Biochemist: A tyrosine stands out as the only aromatic residue in this helical site on the target, an OmpH family outer membrane protein from the Terrabacteria group.

The target sequence is: MKKLLTLIALLALATPVLAADKYASVDIDKVLKGYKKTEAINKDFQKREADIRVFIVDAQKSVVAATTDADRKKLEEKYAKELKSKMDKLQQDKIKALQGIENNVKKAIQAEGQKGTYALILTSNNALYGTVDISDSIIKTLNAAP

The starting design, a 66-residue minibinder, is: ELRRYLLMRMLEQQKRAFEEFMEEAEKAIENSDDDDEKVASKIFIMIVYAHYLQLNNQVIEYLANQ

Computed backbone of the complex, before any changes:
Amino acid sequence: MKKLLTLIALLALATPVLAADKYASVDIDKVLKGYKKTEAINKDFQKREADIRVFIVDAQKSVVAATTDADRKKLEEKYAKELKSKMDKLQQDKIKALQGIENNVKKAIQAEGQKGTYALILTSNNALYGTVDISDSIIKTLNAAP
Amino acid sequence: ELRRYLLMRMLEQQKRAFEEFMEEAEKAIENSDDDDEKVASKIFIMIVYAHYLQLNNQVIEYLANQ
């Protein structure tokens, strides 16, 4: 009886102490603001948006300068198609960049989760108390990668 | 989820950019002395607006399929 109770007590001590869980939180806004590639991508998109606005102004001037209704209509149709193509390309590139950012952030979170042996990683909005904030570590990992 | 968060932010940024464009375009039309320039501006505003709706729907569809 005493030896069996001693063995049970040893097993009880081994299991709960060895399985302590840690939880982490990530502030997504902070990560995106700190991720240097996000800044470079946003600057590129801002320039391409500005170039589209220049294109619109130049197209309007060309339409106004047309001397016949037939030429004006041809220019309007041409520039409308070109504008649509430019806006579609920019949108497609934005979606691709967003997918790349998502993949890189997921990989950084997974790496930090493994390194810190966290049972769960939450967004900061869902983690009011009891988590380790790993946002700065995530940013460091992201900015160290090519 | 992270993907949904990023898409919602993209949608919000698109809405803000479009609202700024519309405000600037409407001011430019109101302040223009050139009637031909006003007509050209209104045509391209309608093109931009129609395409904004298409781009916005693309993001919404992406959200619904994720």

How do they meet?

Structural biologist: All the structures and effects here are computed predictions, judged at the interface rather than measured. The binder's first helix lays Leu2, Leu6 and Met10 along a greasy strip that includes the target's Ile28, Leu32 and Leu98. Its second helix sets Phe44 against that tyrosine, Tyr79, and continues past the target's Leu83, Met87 and Gln91.

Biochemist: What happens with F44L and Q58I, both in the second helix?

Structural biologist: Predicted affinity falls sharply, and the mutant cannot be placed reliably. The Phe44 ring had rested against the target's Ala59, Gln60, Val63 and Tyr79, while Gln58 only grazed its Gln91. Leucine may be too small for that patch, though the two substitutions cannot be separated.

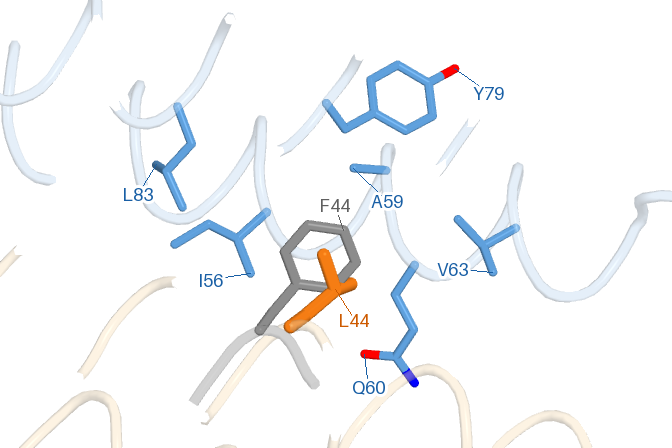
F44L near the target's Ala59, Gln60, Val63 and Tyr79, with the old side chain gray, the new one orange and target residues blue. Only one of the repeated predictions is pictured each time, with dashes for its possible hydrogen bonds; the text goes by what most predictions agree on, which may be fewer bonds.

Biochemist: And Q14M, in the first helix?

Structural biologist: It is expected to hurt badly, leaving no dependable binding arrangement. Gln14 only brushed the target's Gln91, so its contacts do not explain an effect this large. We keep the starting design.

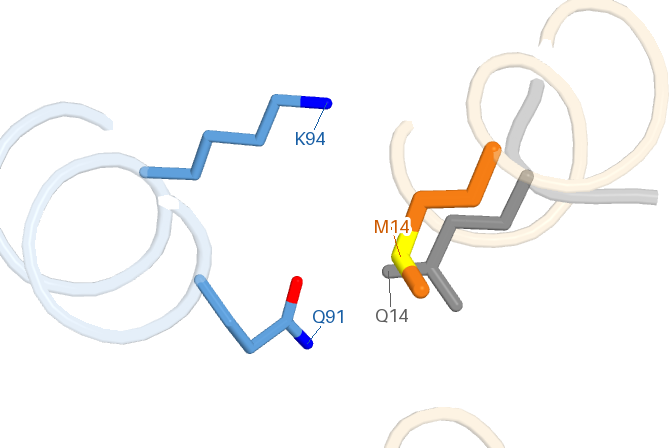
Q14M beside the target's Gln91 and Lys94.

Biochemist: What does A40K do in the second helix?

Structural biologist: Computed binding goes up a great deal, making this the best design so far. Ala40 hardly reached the target, whereas lysine lies against its Val64 and Arg72. The extra reach probably outweighs having two positive charges close together. Elsewhere, the binder's Glu37 meets Val64, and its Gln14 and Ser41 gain hydrogen bonds to the target's Lys94 and Gln60, respectively.

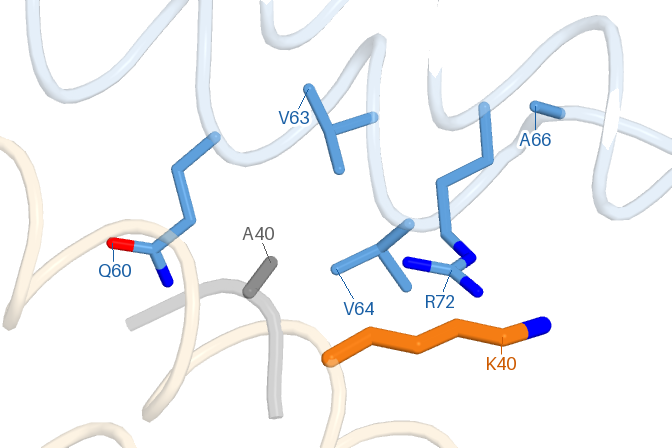
A40K with the target's Gln60, Val63, Val64 and Arg72.

Biochemist: With Lys40 in place, how do R3Q and Q14S fare in the first helix?

Structural biologist: Predicted affinity falls steeply, and no trustworthy complex emerges. Arg3 had formed a salt bridge with the target's Glu102, and Gln14 had that hydrogen bond to Lys94. Glutamine lacks arginine's charge and serine lacks glutamine's length, so either loss could matter.

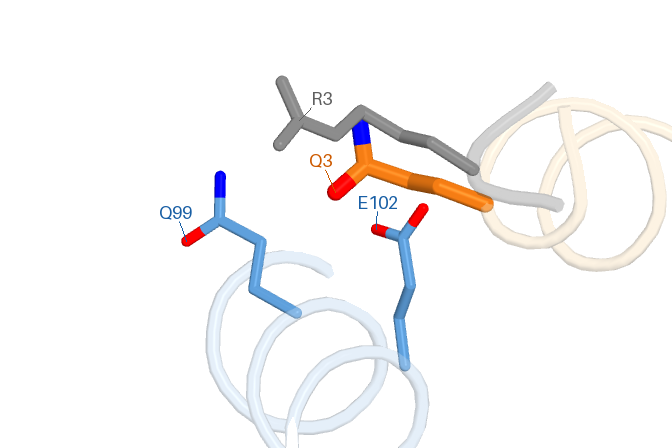
R3Q near the target's Gln99 and Glu102.

Biochemist: What about I43H with Y49R, in the second helix?

Structural biologist: The pair is expected to help and becomes the best design so far. Ile43 was only in marginal contact with the target's Glu76, but histidine hydrogen-bonds to it, a natural match for a carboxylate. Position 49 has no consistent target contact before or after. That makes His43 the likelier contributor, although it is not tested alone.

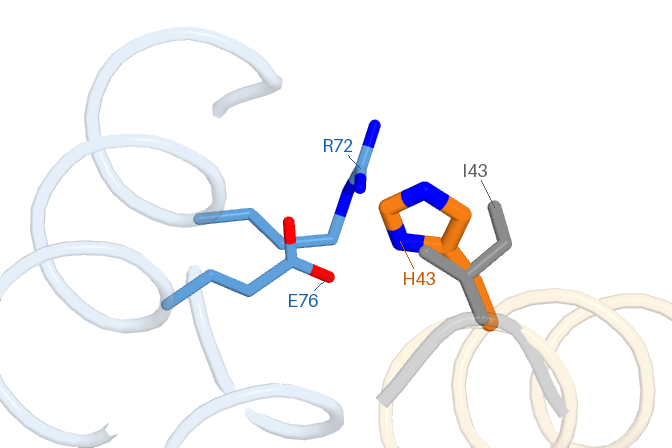
I43H with the target's Arg72 and Glu76.

Biochemist: Further along that helix, what comes of A50G, H51L, Y52F and V59L together?

Structural biologist: Computed binding goes up, and all four carry forward in the best design so far. His51 had hydrogen-bonded to the backbone of the target's Ala80 and touched Leu83, Lys84 and Met87. Leucine gives up that bond and nestles against Ala80, Leu83 and Lys84. Phe52 keeps the tyrosine's contact with the target's Met87 and adds Ile56. Leu59 reaches the target's Ile95, where valine only skimmed Gln91, and position 50 makes no lasting contact either way. A better hydrophobic fit is a plausible reason, but no single substitution can take the credit.

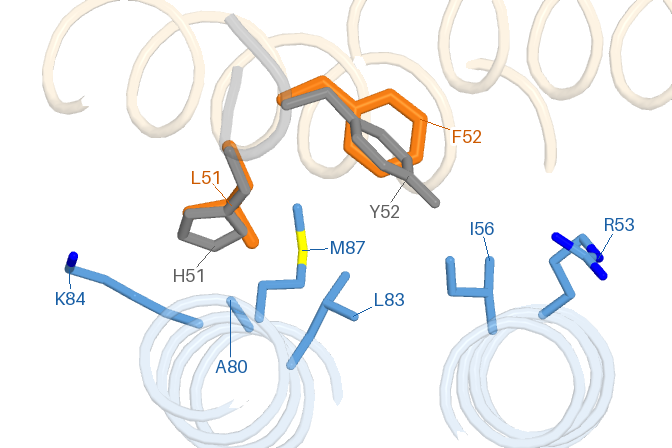
H51L and Y52F among the target's Ile56, Ala80, Leu83, Lys84 and Met87.

Biochemist: Suppose the first helix takes M10F, and the second takes L51I, L55N and Q58M.

Structural biologist: Predicted affinity falls. Met10 had touched the target's Gln91, Lys94, Ile95 and Leu98, and the stiffer phenylalanine retains only Lys94 and Leu98. Asn55 stays against the target's Met87 but trades leucine's packing with Gln91 for another hydrogen bond. Ile51 keeps the same partners, and position 58 remains peripheral. Poorer packing at 10 or 55 may be responsible.

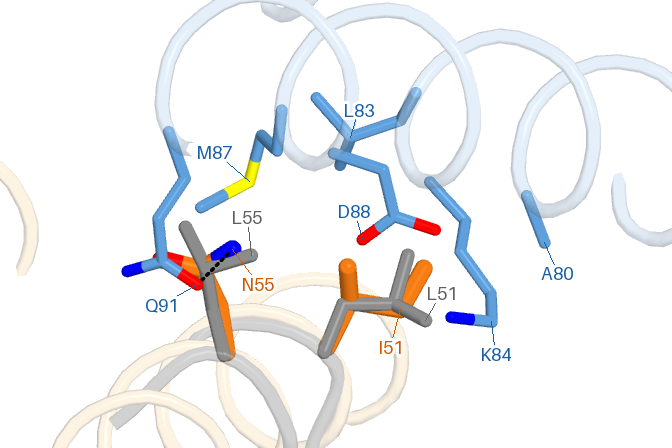
L51I and L55N with the target's Ala80, Leu83, Lys84, Met87 and Gln91.

Biochemist: Does A64R, near the end of the second helix, make a difference?

Structural biologist: Computed binding is essentially unchanged, so Ala64 stays. Neither side chain engages the target consistently, which probably leaves the added charge without a partner.

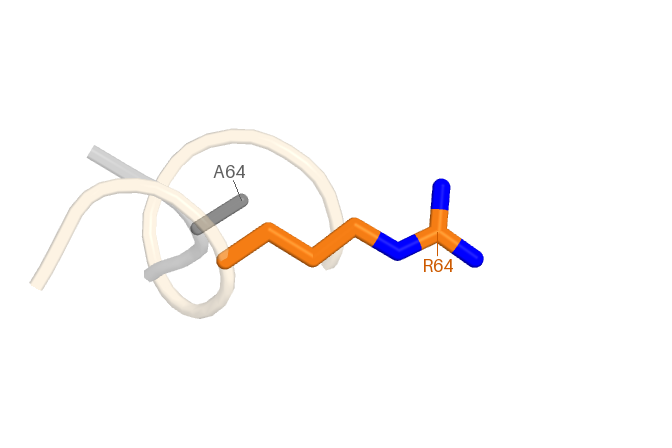
A64R, with no target residue close enough to be drawn.

Biochemist: And Q54E, in the same helix?

Structural biologist: Predicted affinity holds about level. Gln54 only brushed the target's Lys84, and glutamate forms a salt bridge with it. Exposed ion pairs often barely repay the cost of shedding water, which may apply here. The substitution is not kept.

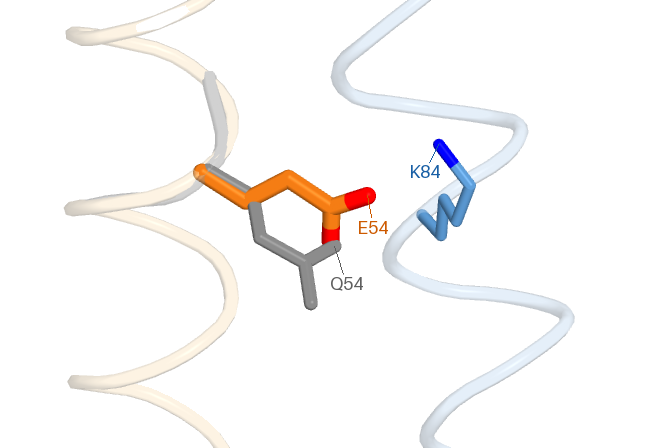
Q54E beside the target's Lys84.

Biochemist: How does the mutant with I47M and L55Y, both second-helix positions, compare?

Structural biologist: It is expected to hurt. Position 47 shifts its contact from the target's Glu76 to Ala80. Tyr55 keeps leucine's contacts with the target's Met87 and Gln91, but the binder's Met10 loses Gln91 and Ile95, and its Phe44 loses Glu76. The bulky ring might disturb how the helices sit, though this pair alone cannot establish that.

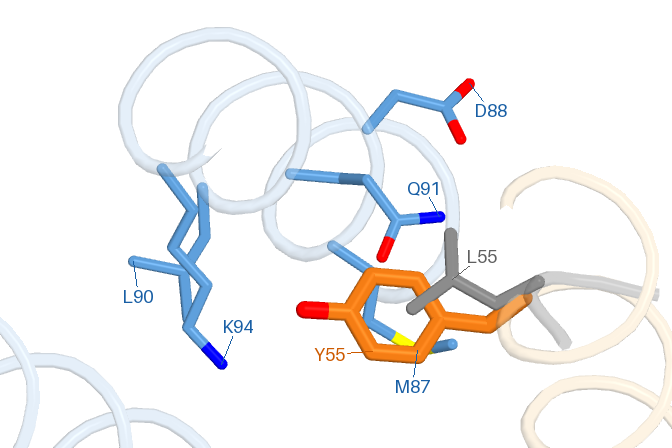
L55Y near the target's Met87, Asp88, Gln91 and Lys94.

Biochemist: What of L6Y and L7I in the first helix, with V48A and F52W in the second?

Structural biologist: Computed binding goes down a long way. Leu6 had fitted against the target's Leu32, Leu98 and Glu102, whereas tyrosine keeps only Leu98 and meets Thr38 and Ile101 instead. Ile7 sits closer to Leu98 than leucine did. Ala48 retains the target's Ile56 but loses Leu83, and Trp52 leaves Ile56 and scarcely reaches Met87. These hydrophobic patches seem sensitive to size, with larger rings and a smaller side chain all possible culprits.

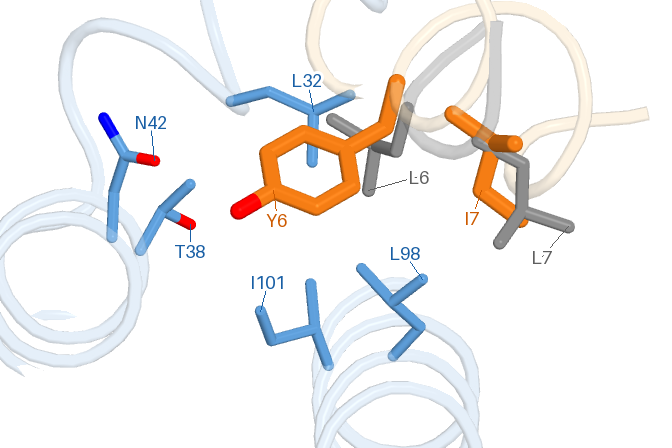
L6Y and L7I near the target's Leu32, Thr38, Leu98 and Ile101, with the old binder laid onto the new pose.

Biochemist: What follows from I60E, late in the second helix?

Structural biologist: Predicted affinity hardly moves. Neither residue holds a contact with the target, and although the binder's Leu55 loses its backbone hydrogen bond to the target's Gln91, no clear cost appears. Ile60 remains.

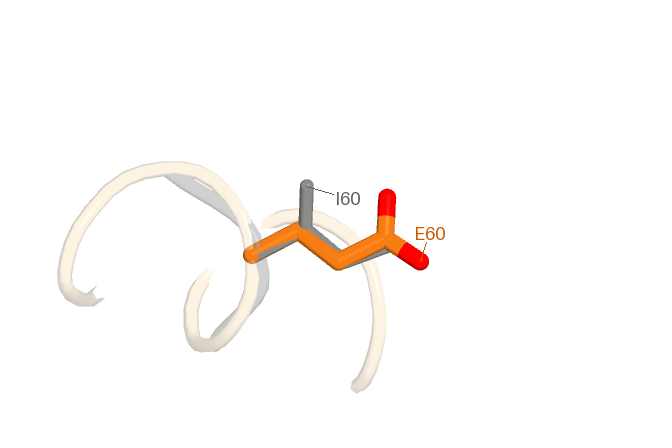
I60E, with no target residue near enough to show.

Biochemist: Take R9M in the first helix, plus E37L, V48G and L55I in the second.

Structural biologist: That set is expected to hurt severely, and the binding arrangement becomes uncertain. Arg9 had a salt bridge to the target's Asp29, which methionine cannot make. Glu37 had touched the target's Val64, Val48 its Ile56 and Leu83, and Leu55 its Met87 and Gln91. Glycine removes a side chain and can loosen a helix, while isoleucine branches closer to the backbone than leucine. Any of these changes could contribute.

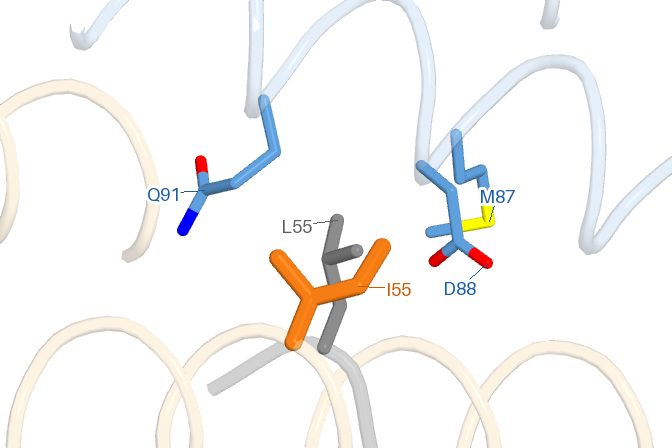
L55I with the target's Met87, Asp88 and Gln91.

Biochemist: What does I47M do by itself?

Structural biologist: Computed binding stays about the same, and it is not adopted. Methionine again exchanges the target's Glu76 for Ala80, so this position seems to accept either hydrophobic side chain. That points to L55Y as the likely source of the earlier pair's decline.

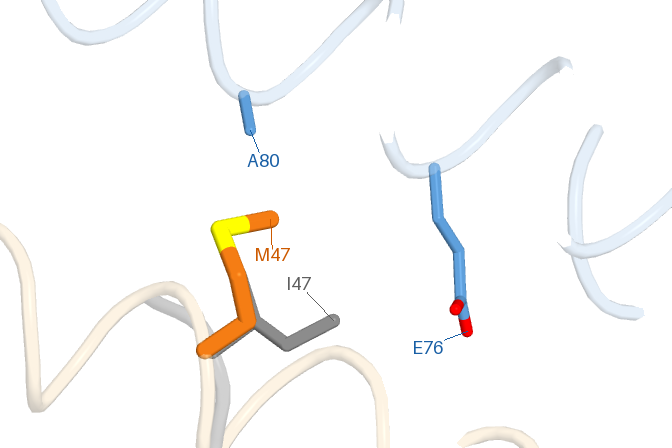
I47M with the target's Glu76 and Ala80.

Biochemist: And K40Q with Q58K, in the second helix?

Structural biologist: Together they are expected neither to help nor to hurt, so neither is kept. Gln40 loses the target's Val64 but still lies against Arg72, now without the charge repulsion. This suggests that length matters more than charge at 40. Where Gln58 made only glancing contact, lysine forms a salt bridge to the target's Asp88 but also approaches its positive Lys84. Gains and losses may cancel.

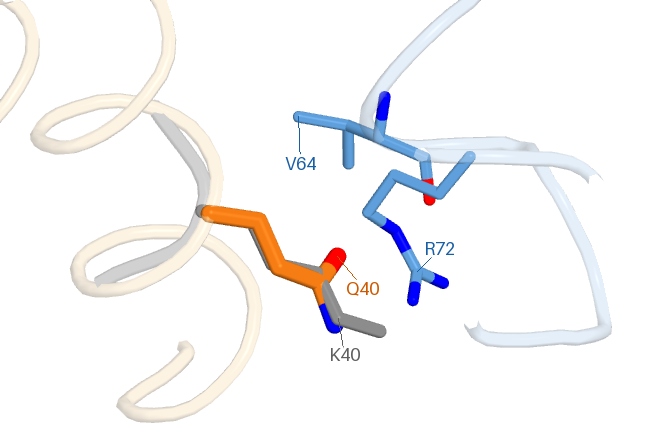
K40Q beside the target's Val64 and Arg72.

Biochemist: How about H43N, F44K, L51E and Y62H, all along the second helix?

Structural biologist: Predicted affinity falls drastically, with no convincing placement on the target. His43 had hydrogen-bonded to the target's Glu76, and Tyr62 had touched its Ile95 and hydrogen-bonded to Gln99. Shorter replacements may not reach. Putting charges where Phe44 and Leu51 met largely nonpolar surfaces is probably costly too, but the individual effects are unresolved.

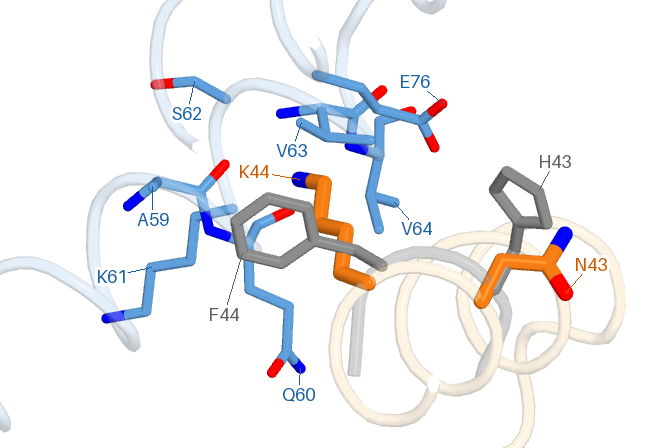
F44K and H43N near the target's Ala59, Gln60, Val63 and Glu76, with the mutant laid onto the earlier design's pose.

Biochemist: Which design comes out best overall?

Structural biologist: The one carrying A40K, I43H, Y49R, A50G, H51L, Y52F and V59L. Its predicted affinity is far above that of the start, and its interface is modelled with confidence.

Its sequence is: ELRRYLLMRMLEQQKRAFEEFMEEAEKAIENSDDDDEKVKSKHFIMIVRGLFLQLNNQLIEYLANQ

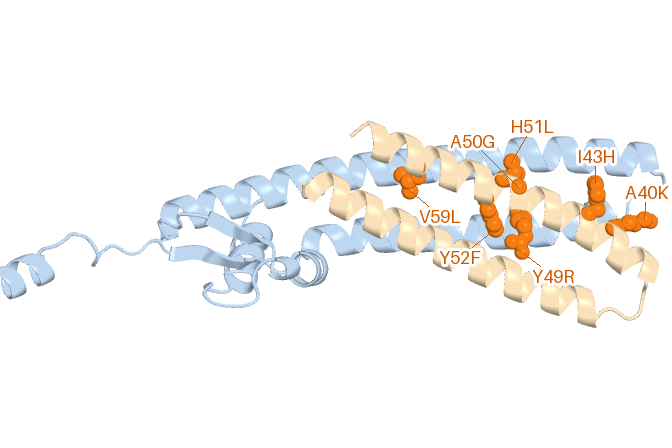
The whole final complex, with the target pale blue, the binder pale orange and side chains that differ from the start as orange spheres.

Biochemist: So what does this target want from a binder?

Structural biologist: The predictions favor two helices with well-fitted hydrophobic faces. On the first, the binder's Leu2, Leu6 and Met10 cover the target's strip around Ile28, Leu32 and Leu98. Arginines at 3 and 9 pair with the target's Glu102 and Asp29, and position 14 appears to prefer glutamine.

On the second, the predictions favor a long side chain at 40 reaching the target's Arg72, a hydrogen-bonding partner at 43 for its Glu76, and phenylalanine at 44 against its Tyr79. The binder's Val48, Leu51, Phe52, Leu55 and Leu59 supply nonpolar contact across the target's Ile56, Leu83, Met87 and Ile95, with Tyr62 bonding to its Gln99. Much of this evidence comes from combined substitutions, so it supports the pattern more firmly than each residue.

The computed results argue against shrinking or charging the hydrophobic anchors, or putting bulkier rings at 6, 10, 52 and 55. Added salt bridges at the rim, and charges at 60 or 64, bring no clear predicted gain.